Binding an acidic surface on a Knr4/Smi1-like protein

A surface rich in aspartate and glutamate poses a problem of exchange. Its carboxylates are well served by water, and a binder that covers them must offer something in return. The site considered here, on a Knr4/Smi1-like domain-containing protein from Enterobacterales, sets such acids beside a group of tyrosines.

The target sequence is: MKKEDILEKLNSIEKELNIKLPNFYRKFLSEKIQNEPYIEITGKDQENIYVYNYEYVIERNKTYNIQEVEPNYFLIGQDGDLGYFIYAEKDKESDTIYSLDLGALGSVEMDKEADKEANDIYSLGI

The starting design, a helical minibinder of 70 residues, is: GLTEKEVRKRARVYFRKAKSLAKALRAAGGDGAELRRQIEEALMSAYEHLSENLPPAITQNIMYRMLGPP

Predicted starting complex, target first:
């Protein structure tokens, strides 16, 4: 699938969910993910972070009910039980990557409990 | 005592070690008995740490999520 086709799919996600995805995330997905449902990146502490492709990311957000439980966040990947998120609203987005235990979803205040992992998705790995 | 967040974070260190060793085992192409033993040791350490600090159902869920695909 070409880069432009992936960007069109991401535009559809933004429209469907009424959010704006940050530019580095859009660029990363359009450039880095081929036919696999996810790719693995190596984190700074040797984490194995799996970033979902443009199609699987929707399924993962639905499975974890993110749009209901944490409507200002979008799940983009995971390292086992640790979810990786971006902040994304209709007219406000951030390149910053956050993390929260997937088992804690809906039980804690995301804005207080999530950890900042990186300034953008390109900075998440080594 | 340790919070659940801290317990999970420590367990991820063990899982990360096991995954690194598994990659080394695949790359070795030959006799991997010692690498397999070290993988098993790392996974047992993760299980022991989780089970000592968290309820059984939570421990099992974490193990499955850590060992399975995303």
């Amino acid at each position: 699938m070409k880069k432009e086709d992936i960007l069109e799919k991401l535009n559809s996600i933004e429209k469907e969910l009424n959010i704006k995805l940050p530019n580095f995330y859009r660029k990363f997905l359009s450039e880095k993910i081929q036919n696999e449902p996810y790719i693995e990146i190596t984190g700074k502490d040797q984490e194995n972070i799996y970033v979902y492709n443009y199609e699987y990311v929707i399924e993962r957000n639905k499975t974890y009910n993110i749009q209901e439980v944490e409507p200002n966040y979008f799940l983009i990947g995971q390292d086992g039980d640790l979810g990786y998120f971006i902040y994304a609203e209709k007219d406000k987005e951030s390149d910053t990557i956050y993390s929260l235990d997937l088992g804690a979803l809906g039980s804690v205040e995301m804005d207080k409990e999530a950890d900042k992992e990186a300034n953008d998705i390109y900075s998440l790995g080594i | 005592g340790l919070t659940e967040k801290e317990v999970r974070k420590r367990a991820r260190v063990y899982f990360r070690k096991a995954k690194s060793l598994a990659k080394a085992l695949r790359a070795a192409g030959g006799d991997g008995a010692e690498l397999r033993r070290q993988i098993e040791e790392a996974l047992m350490s993760a299980y022991e740490h989780l089970s000592e600090n968290l309820p059984p159902a939570i421990t099992q869920n974490i193990m499955y999520r850590m060992l399975g695909p995303p």

All structures and outcomes here come from comparing computed models, not from measurement. The binder meets the target with its first helix (including positions 5 to 23), its third helix (including 62 to 66) and a terminal loop ending in Pro70. Each round makes a pair of edits to the best design so far, and they are carried forward only where stated.

Round 1 changes arginine 8 to asparagine and arginine 16 to lysine. Arg8 forms a salt bridge with the target's Asp81 and rests against its Asp101, while Arg16 lies along the target's Asp45 and Glu47, hydrogen bonding to the Asp45 backbone. Per the model, the edits probably lower affinity. The variant has no reliable placement, but both replacements are shorter and may miss the old partners.

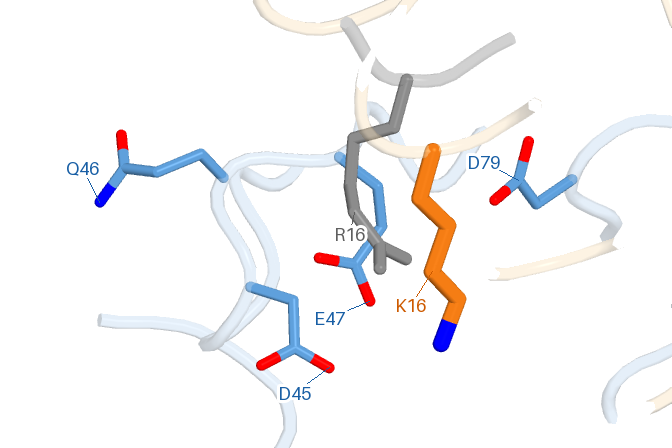
Arginine 16 to lysine near the target's Asp45, Glu47 and Asp79, with the old side chain gray, the new one orange and target residues blue. Each close-up shows one of several predicted models, with close polar atoms joined by dashes; a bond that most other predictions lack is treated as absent in the text.

Round 2 changes isoleucine 62 to lysine and proline 70 to phenylalanine. Ile62 only grazes the target's Asp81. Pro70 nestles against the target's Tyr38, Tyr50 and Gln78, with a backbone hydrogen bond to its Tyr56. Against the best design so far, the pair likely loses on predicted binding. No dependable pose emerges, though phenylalanine may be too large for proline's seat.

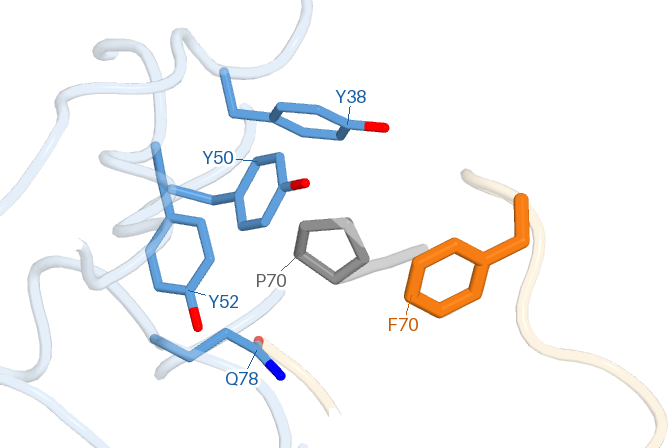
Proline 70 to phenylalanine, overlaid on the earlier pose beside the target's Tyr38, Tyr50 and Gln78.

Round 3 changes arginine 16 to threonine, beside the target's Asp45 and Glu47, and proline 70 to leucine, among its tyrosines. The computed outcome is a binder likely looser than the best design so far. Its contacts are uncertain, and losing either the charge or the rigid ring could be responsible.

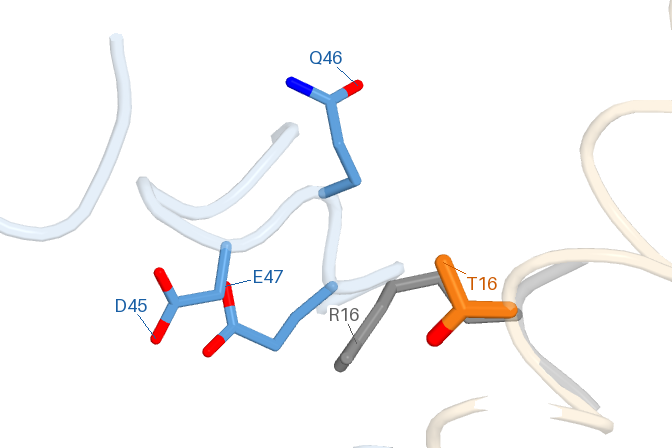
Arginine 16 to threonine, overlaid on the earlier pose beside the target's Asp45, Gln46 and Glu47.

Round 4 changes arginine 12 to isoleucine and lysine 19 to serine. Arg12 bridges the target's Asp81 and Asp101 and touches its Leu82, while Lys19 pairs with the target's Asp79. The model indicates that affinity probably falls sharply. It cannot place the variant with confidence, plausibly because neither replacement offers these acids a countercharge.

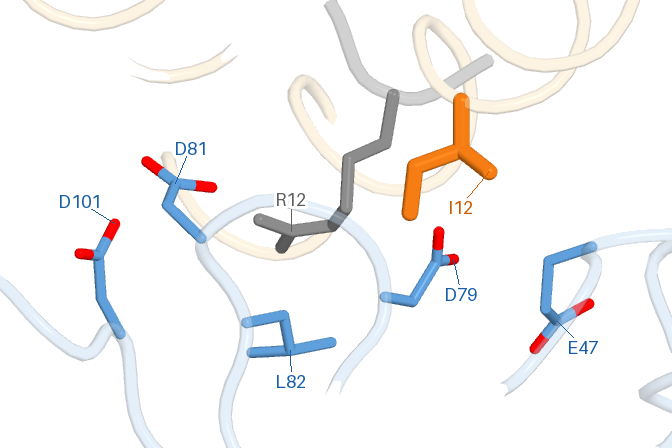
Arginine 12 to isoleucine near the target's Asp81, Leu82 and Asp101.

Round 5 changes lysine 5 to leucine and arginine 12 to aspartate. Lys5 pairs with the target's Asp115 and hydrogen bonds to its Glu113 backbone, and Arg12 spans the target's Asp81 and Asp101. Against the best design so far, the variant likely loses heavily on modelled binding. Its pose is unresolved, but an aspartate facing other carboxylates would be expected to repel them.

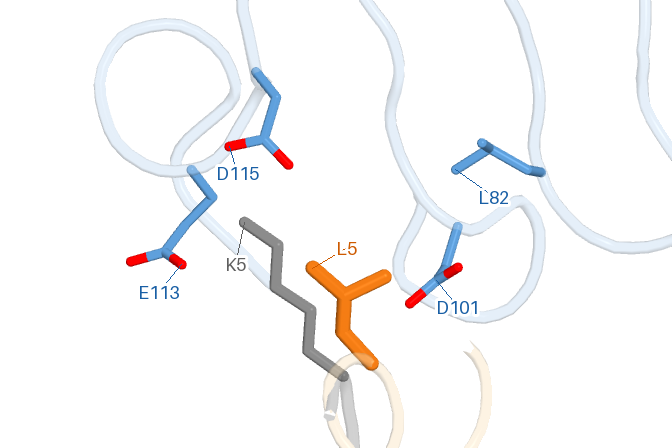
Lysine 5 to leucine, overlaid on the earlier pose beside the target's Glu113 and Asp115.

Round 6 changes arginine 12 to tyrosine, at the target's Asp81 and Asp101, and lysine 19 to arginine, at its Asp79. The prediction is a binder likely looser than the best design so far. No trustworthy geometry results. Position 19 stays positive, so suspicion falls on the tyrosine, which can donate a hydrogen bond but supplies no positive charge.

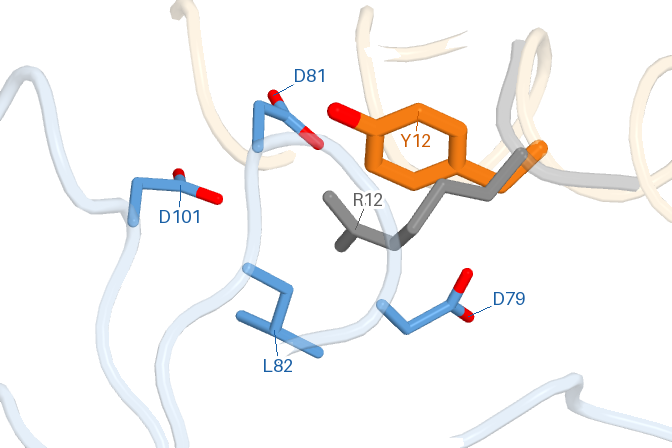
Arginine 12 to tyrosine, overlaid on the earlier pose beside the target's Asp81, Leu82 and Asp101.

Round 7 changes arginine 8 to leucine and arginine 65 to glycine. Arg8 pairs with the target's Asp81, and Arg65 covers the target's Gly80 and Asp81 while hydrogen bonding to its Tyr64. Per the model, affinity probably drops. The pose is uncertain, but the edits strip away positive charge, and glycine may also loosen the third helix.

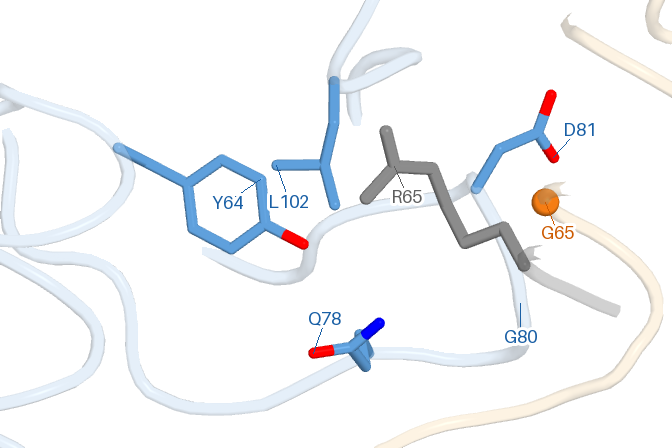
Arginine 65 to glycine near the target's Tyr64, Gly80 and Asp81.

Round 8 changes arginine 16 to asparagine, by the target's Asp45 and Glu47, and lysine 19 to glutamine, by its Asp79. Set against the best design so far, the pair likely loses on computed binding. The new contacts cannot be read reliably, though neutral amides may be poor substitutes for long cations here.

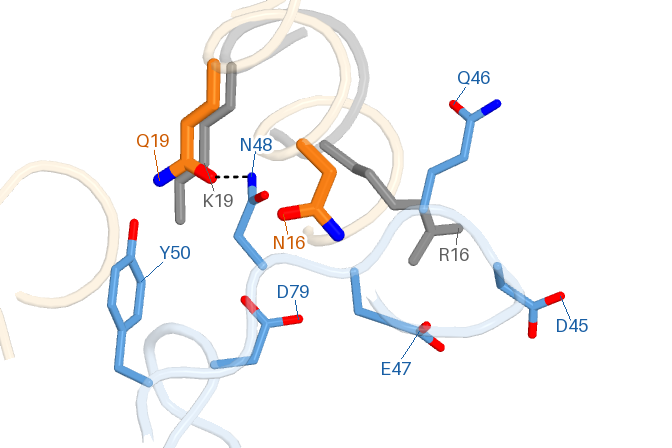
Arginine 16 to asparagine and lysine 19 to glutamine near the target's Asp45, Glu47, Asn48 and Asp79.

Round 9 changes arginine 8 to methionine and lysine 19 to glutamine, replacing partners of the target's Asp81 and Asp79. The modelled binder is likely far looser than the best design so far. It finds no convincing pose. Both replacements remain long and flexible, which suggests that reach without charge is insufficient.

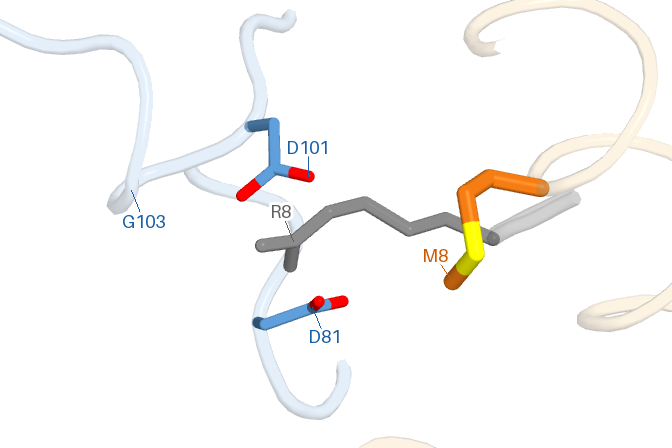
Arginine 8 to methionine near the target's Asp81, Asp101 and Gly103.

Round 10 changes lysine 19 to arginine and lysine 23 to arginine. The lysines pair with the target's Asp79 and Glu40, respectively. Per the model, the edits probably leave affinity about the same, and the starting design stays in place. The salt bridges persist, which may explain the tie. Arg19 also touches and hydrogen bonds to the target's Asn48, without evident net benefit.

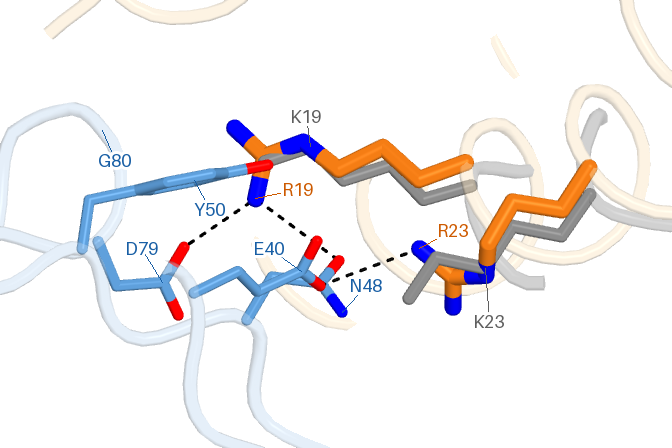
Lysine 19 to arginine and lysine 23 to arginine near the target's Glu40, Asn48 and Asp79.

Round 11 changes lysine 19 to arginine, at the target's Asp79, and arginine 65 to glutamine, at its Tyr64, Gly80 and Asp81. Against the best design so far, the pair likely wins on predicted binding by a wide margin, and both edits are carried forward. Arg19 keeps the salt bridge and again engages the target's Asn48. Gln65 still covers the target's Gly80 and Asp81 but lacks the bond to its Tyr64. A smaller, neutral residue may fit better where the binder's Arg8 and Arg12 already supply charge, although neither edit is tested alone.

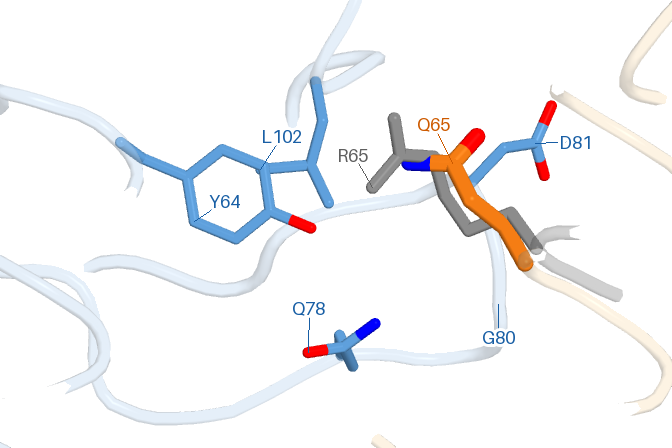
Arginine 65 to glutamine near the target's Tyr64, Gly80 and Asp81.

Round 12 changes glycine 30 to aspartate and glutamine 65 to arginine. Gly30 lies in a loop with no lasting target contact, and Gln65 rests on the target's Gly80 and Asp81. The computed binder is likely looser than the best design so far. Asp30 makes no stable contact, and Arg65 covers the same patch as the glutamine. Elsewhere Arg19 loses its hydrogen bond to the target's Asn48, and the binder's Arg16 and Ile62 slip from the target's Gln46 and Asp81. Arginine at 65 may disturb the seating, though the added acid could also contribute.

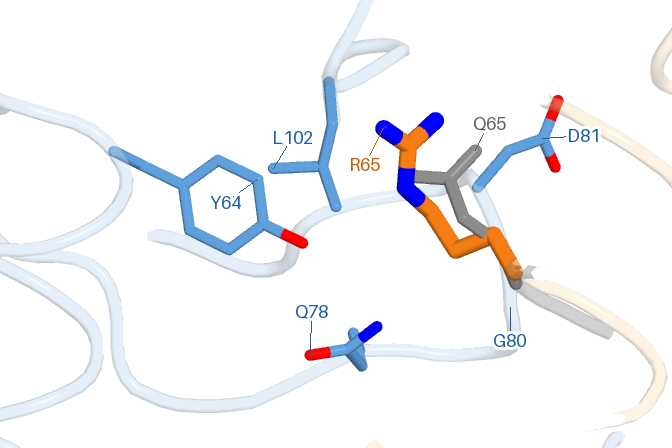
Glutamine 65 to arginine near the target's Tyr64, Gly80 and Asp81.

Round 13 changes glutamine 65 to lysine, over the target's Gly80 and Asp81, and proline 70 to tyrosine, against its Tyr38, Tyr50 and Gln78. According to the model, affinity probably falls steeply. With no secure pose, renewed charge at 65 and bulk at 70 are both possible causes.

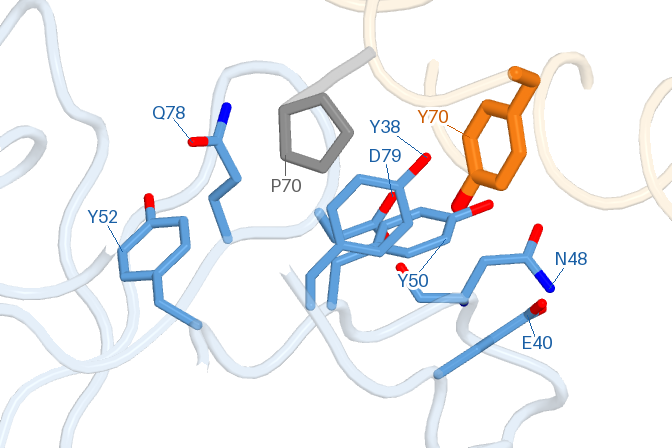
Proline 70 to tyrosine, overlaid on the earlier pose beside the target's Tyr38, Tyr50 and Gln78.

Round 14 changes arginine 8 to lysine, at the target's Asp81 and Asp101, and proline 70 to isoleucine, at its tyrosines. Against the best design so far, the variant likely loses badly on predicted binding. Its placement is unreliable. Charge is conserved, so the loss may reflect the shape of arginine's flat guanidinium group, of proline's ring, or of both.

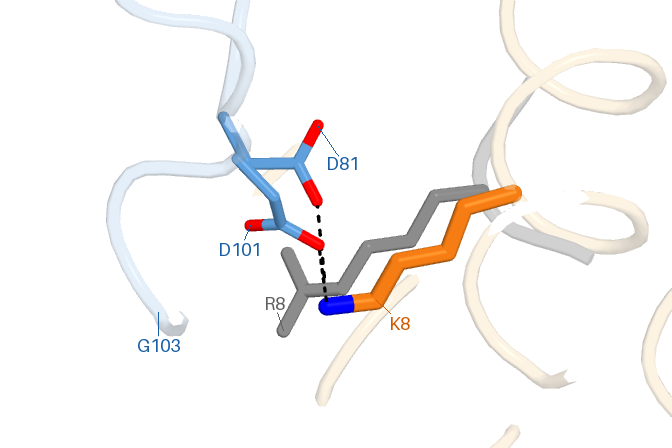
Arginine 8 to lysine near the target's Asp81, Asp101 and Gly103.

Round 15 changes arginine 19 to lysine and methionine 66 to asparagine. Arg19 engages the target's Asn48 and Asp79, and Met66 leans on the target's Gly80. The prediction is a binder likely much tighter than the best design so far, and both edits are kept. Lys19 now touches the target's Asn48 and hydrogen bonds to its Tyr50, without the salt bridge. Asn66 stays on the target's Gly80 and adds a hydrogen bond to its Asp81, while the binder's Gln65 gains one to the target's Tyr64. This polar network plausibly suits the acidic loop better than methionine does, but the credit belongs to the pair.

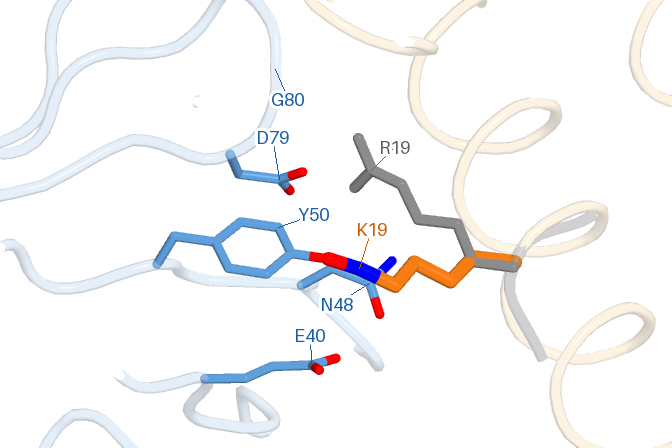
Arginine 19 to lysine near the target's Asn48, Tyr50 and Asp79.

Round 16 changes arginine 8 to tyrosine and arginine 12 to phenylalanine. Both arginines contact the target's Asp81 and Asp101. Per the model, the edits probably lower affinity greatly. No clear pose remains, presumably because aromatic rings cover these acids without compensating their charge.

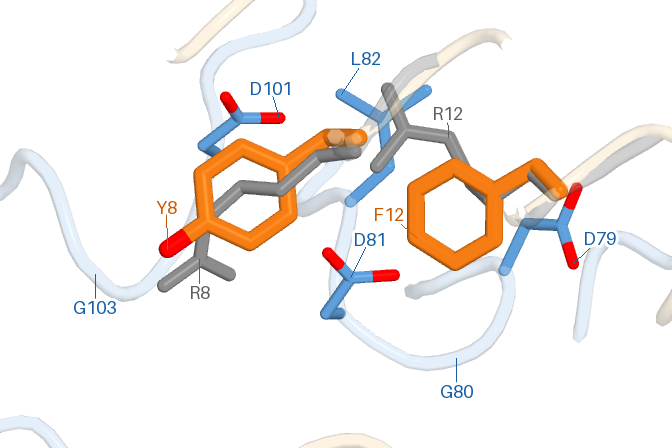
Arginine 8 to tyrosine and arginine 12 to phenylalanine, overlaid on the earlier pose beside the target's Asp81 and Asp101.

Round 17 changes isoleucine 62 to asparagine and proline 70 to methionine. Ile62 rests on the target's Asp81, and Pro70 sits among the target's tyrosines. Against the best design so far, the pair likely loses a great deal of modelled binding. Asn62 hydrogen bonds to the target's Asp81, and the binder's Asn66 gains a bond to that residue's backbone, but Met70 holds no steady contact. The binder's Arg16, Lys19 and Gln65 also lose interactions. The new bonds apparently cannot repay these losses.

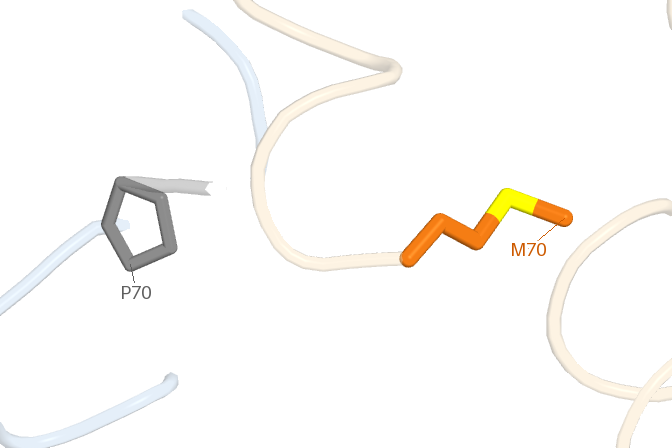
Proline 70 to methionine, with the old binder overlaid on the new pose and no target residue near enough to draw.

Round 18 changes glutamine 65 to phenylalanine and asparagine 66 to phenylalanine. The amides lie over the target's Gly80 and hydrogen bond to its Tyr64 and Asp81, respectively. The computed binder is likely far looser than the best design so far. Phe65 touches the target's Tyr64, Asp81 and Leu102, and Phe66 its Gly80, but the hydrogen bonds are gone. The binder's Arg8 replaces Arg12 in a salt bridge to the target's Asp101, an acid that the binder's like-charged Glu4 now approaches, and the binder's Lys9 pairs with the target's Asp45. The rings seem to sacrifice polar complementarity and shift the wider interface.

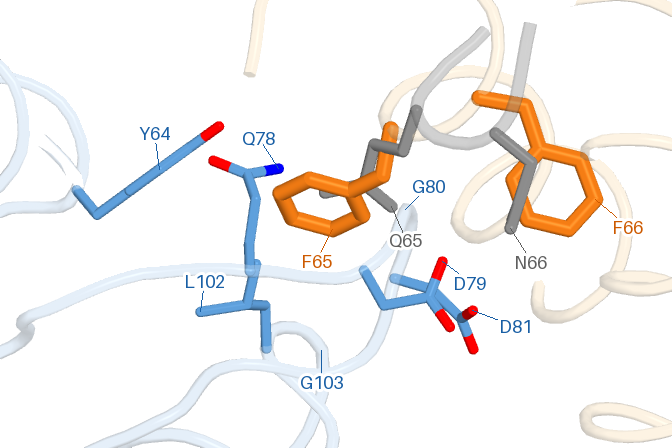
Glutamine 65 to phenylalanine and asparagine 66 to phenylalanine near the target's Tyr64, Gly80, Asp81 and Leu102.

Round 19 changes arginine 12 to tryptophan, between the target's Asp81 and Asp101, and proline 70 to phenylalanine, against its tyrosines. Per the model, affinity probably drops severely. The variant cannot be placed reliably, and lost salt bridges and added bulk are both plausible reasons.

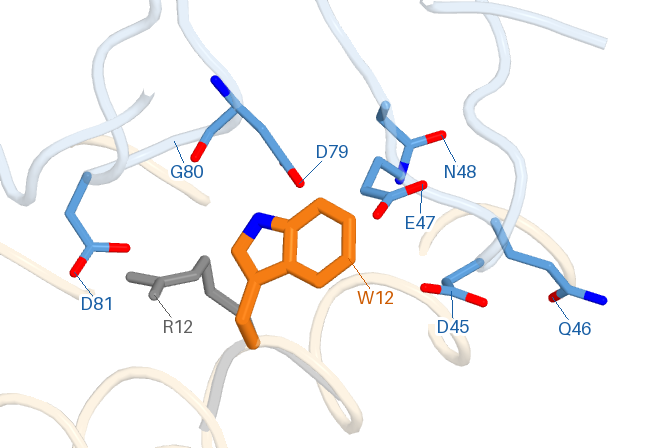
Arginine 12 to tryptophan, overlaid on the earlier pose beside the target's Glu47, Asp79 and Asp81.

The best design overall is that of round 15, with a confidently modelled interface and predicted binding far better than the start. Its net edits are arginine 65 to glutamine and methionine 66 to asparagine, since position 19 returns to lysine.

Its sequence is: GLTEKEVRKRARVYFRKAKSLAKALRAAGGDGAELRRQIEEALMSAYEHLSENLPPAITQNIMYQNLGPP

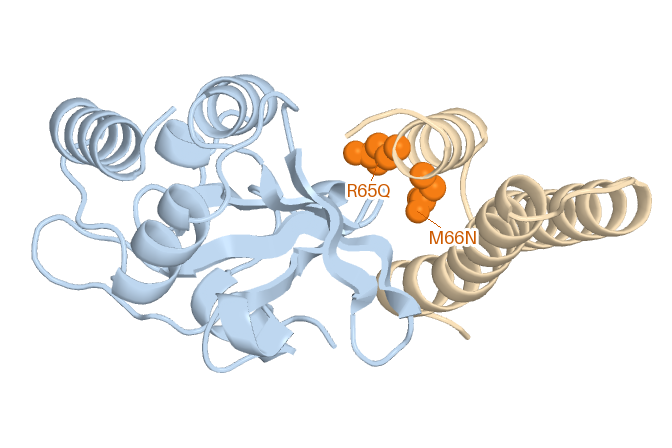
The whole final complex, with the target pale blue, the binder pale orange and the changed side chains, Gln65 and Asn66, as orange spheres.

The predictions favor a binder that lays positive charge along its first helix. Arg8 and Arg12 meet the target's Asp81 and Asp101, Arg16 reaches its Asp79, and Lys5 and Lys23 pair with its Asp115 and Glu40. Position 19 accommodates lysine or arginine. On the third helix, beside Ile62, the preference is for neutral amides at 65 and 66 that hydrogen bond to the target's Tyr64 and Asp81. At position 70 it is for a compact proline against the target's tyrosines.

The predictions disfavor neutral or acidic replacements for the arginines at 8, 12 and 16, positive charge at 65, aromatic rings at 65 and 66 together, and larger side chains at 70. Because the edits come in pairs, these preferences are firmer as an overall pattern than at any single position.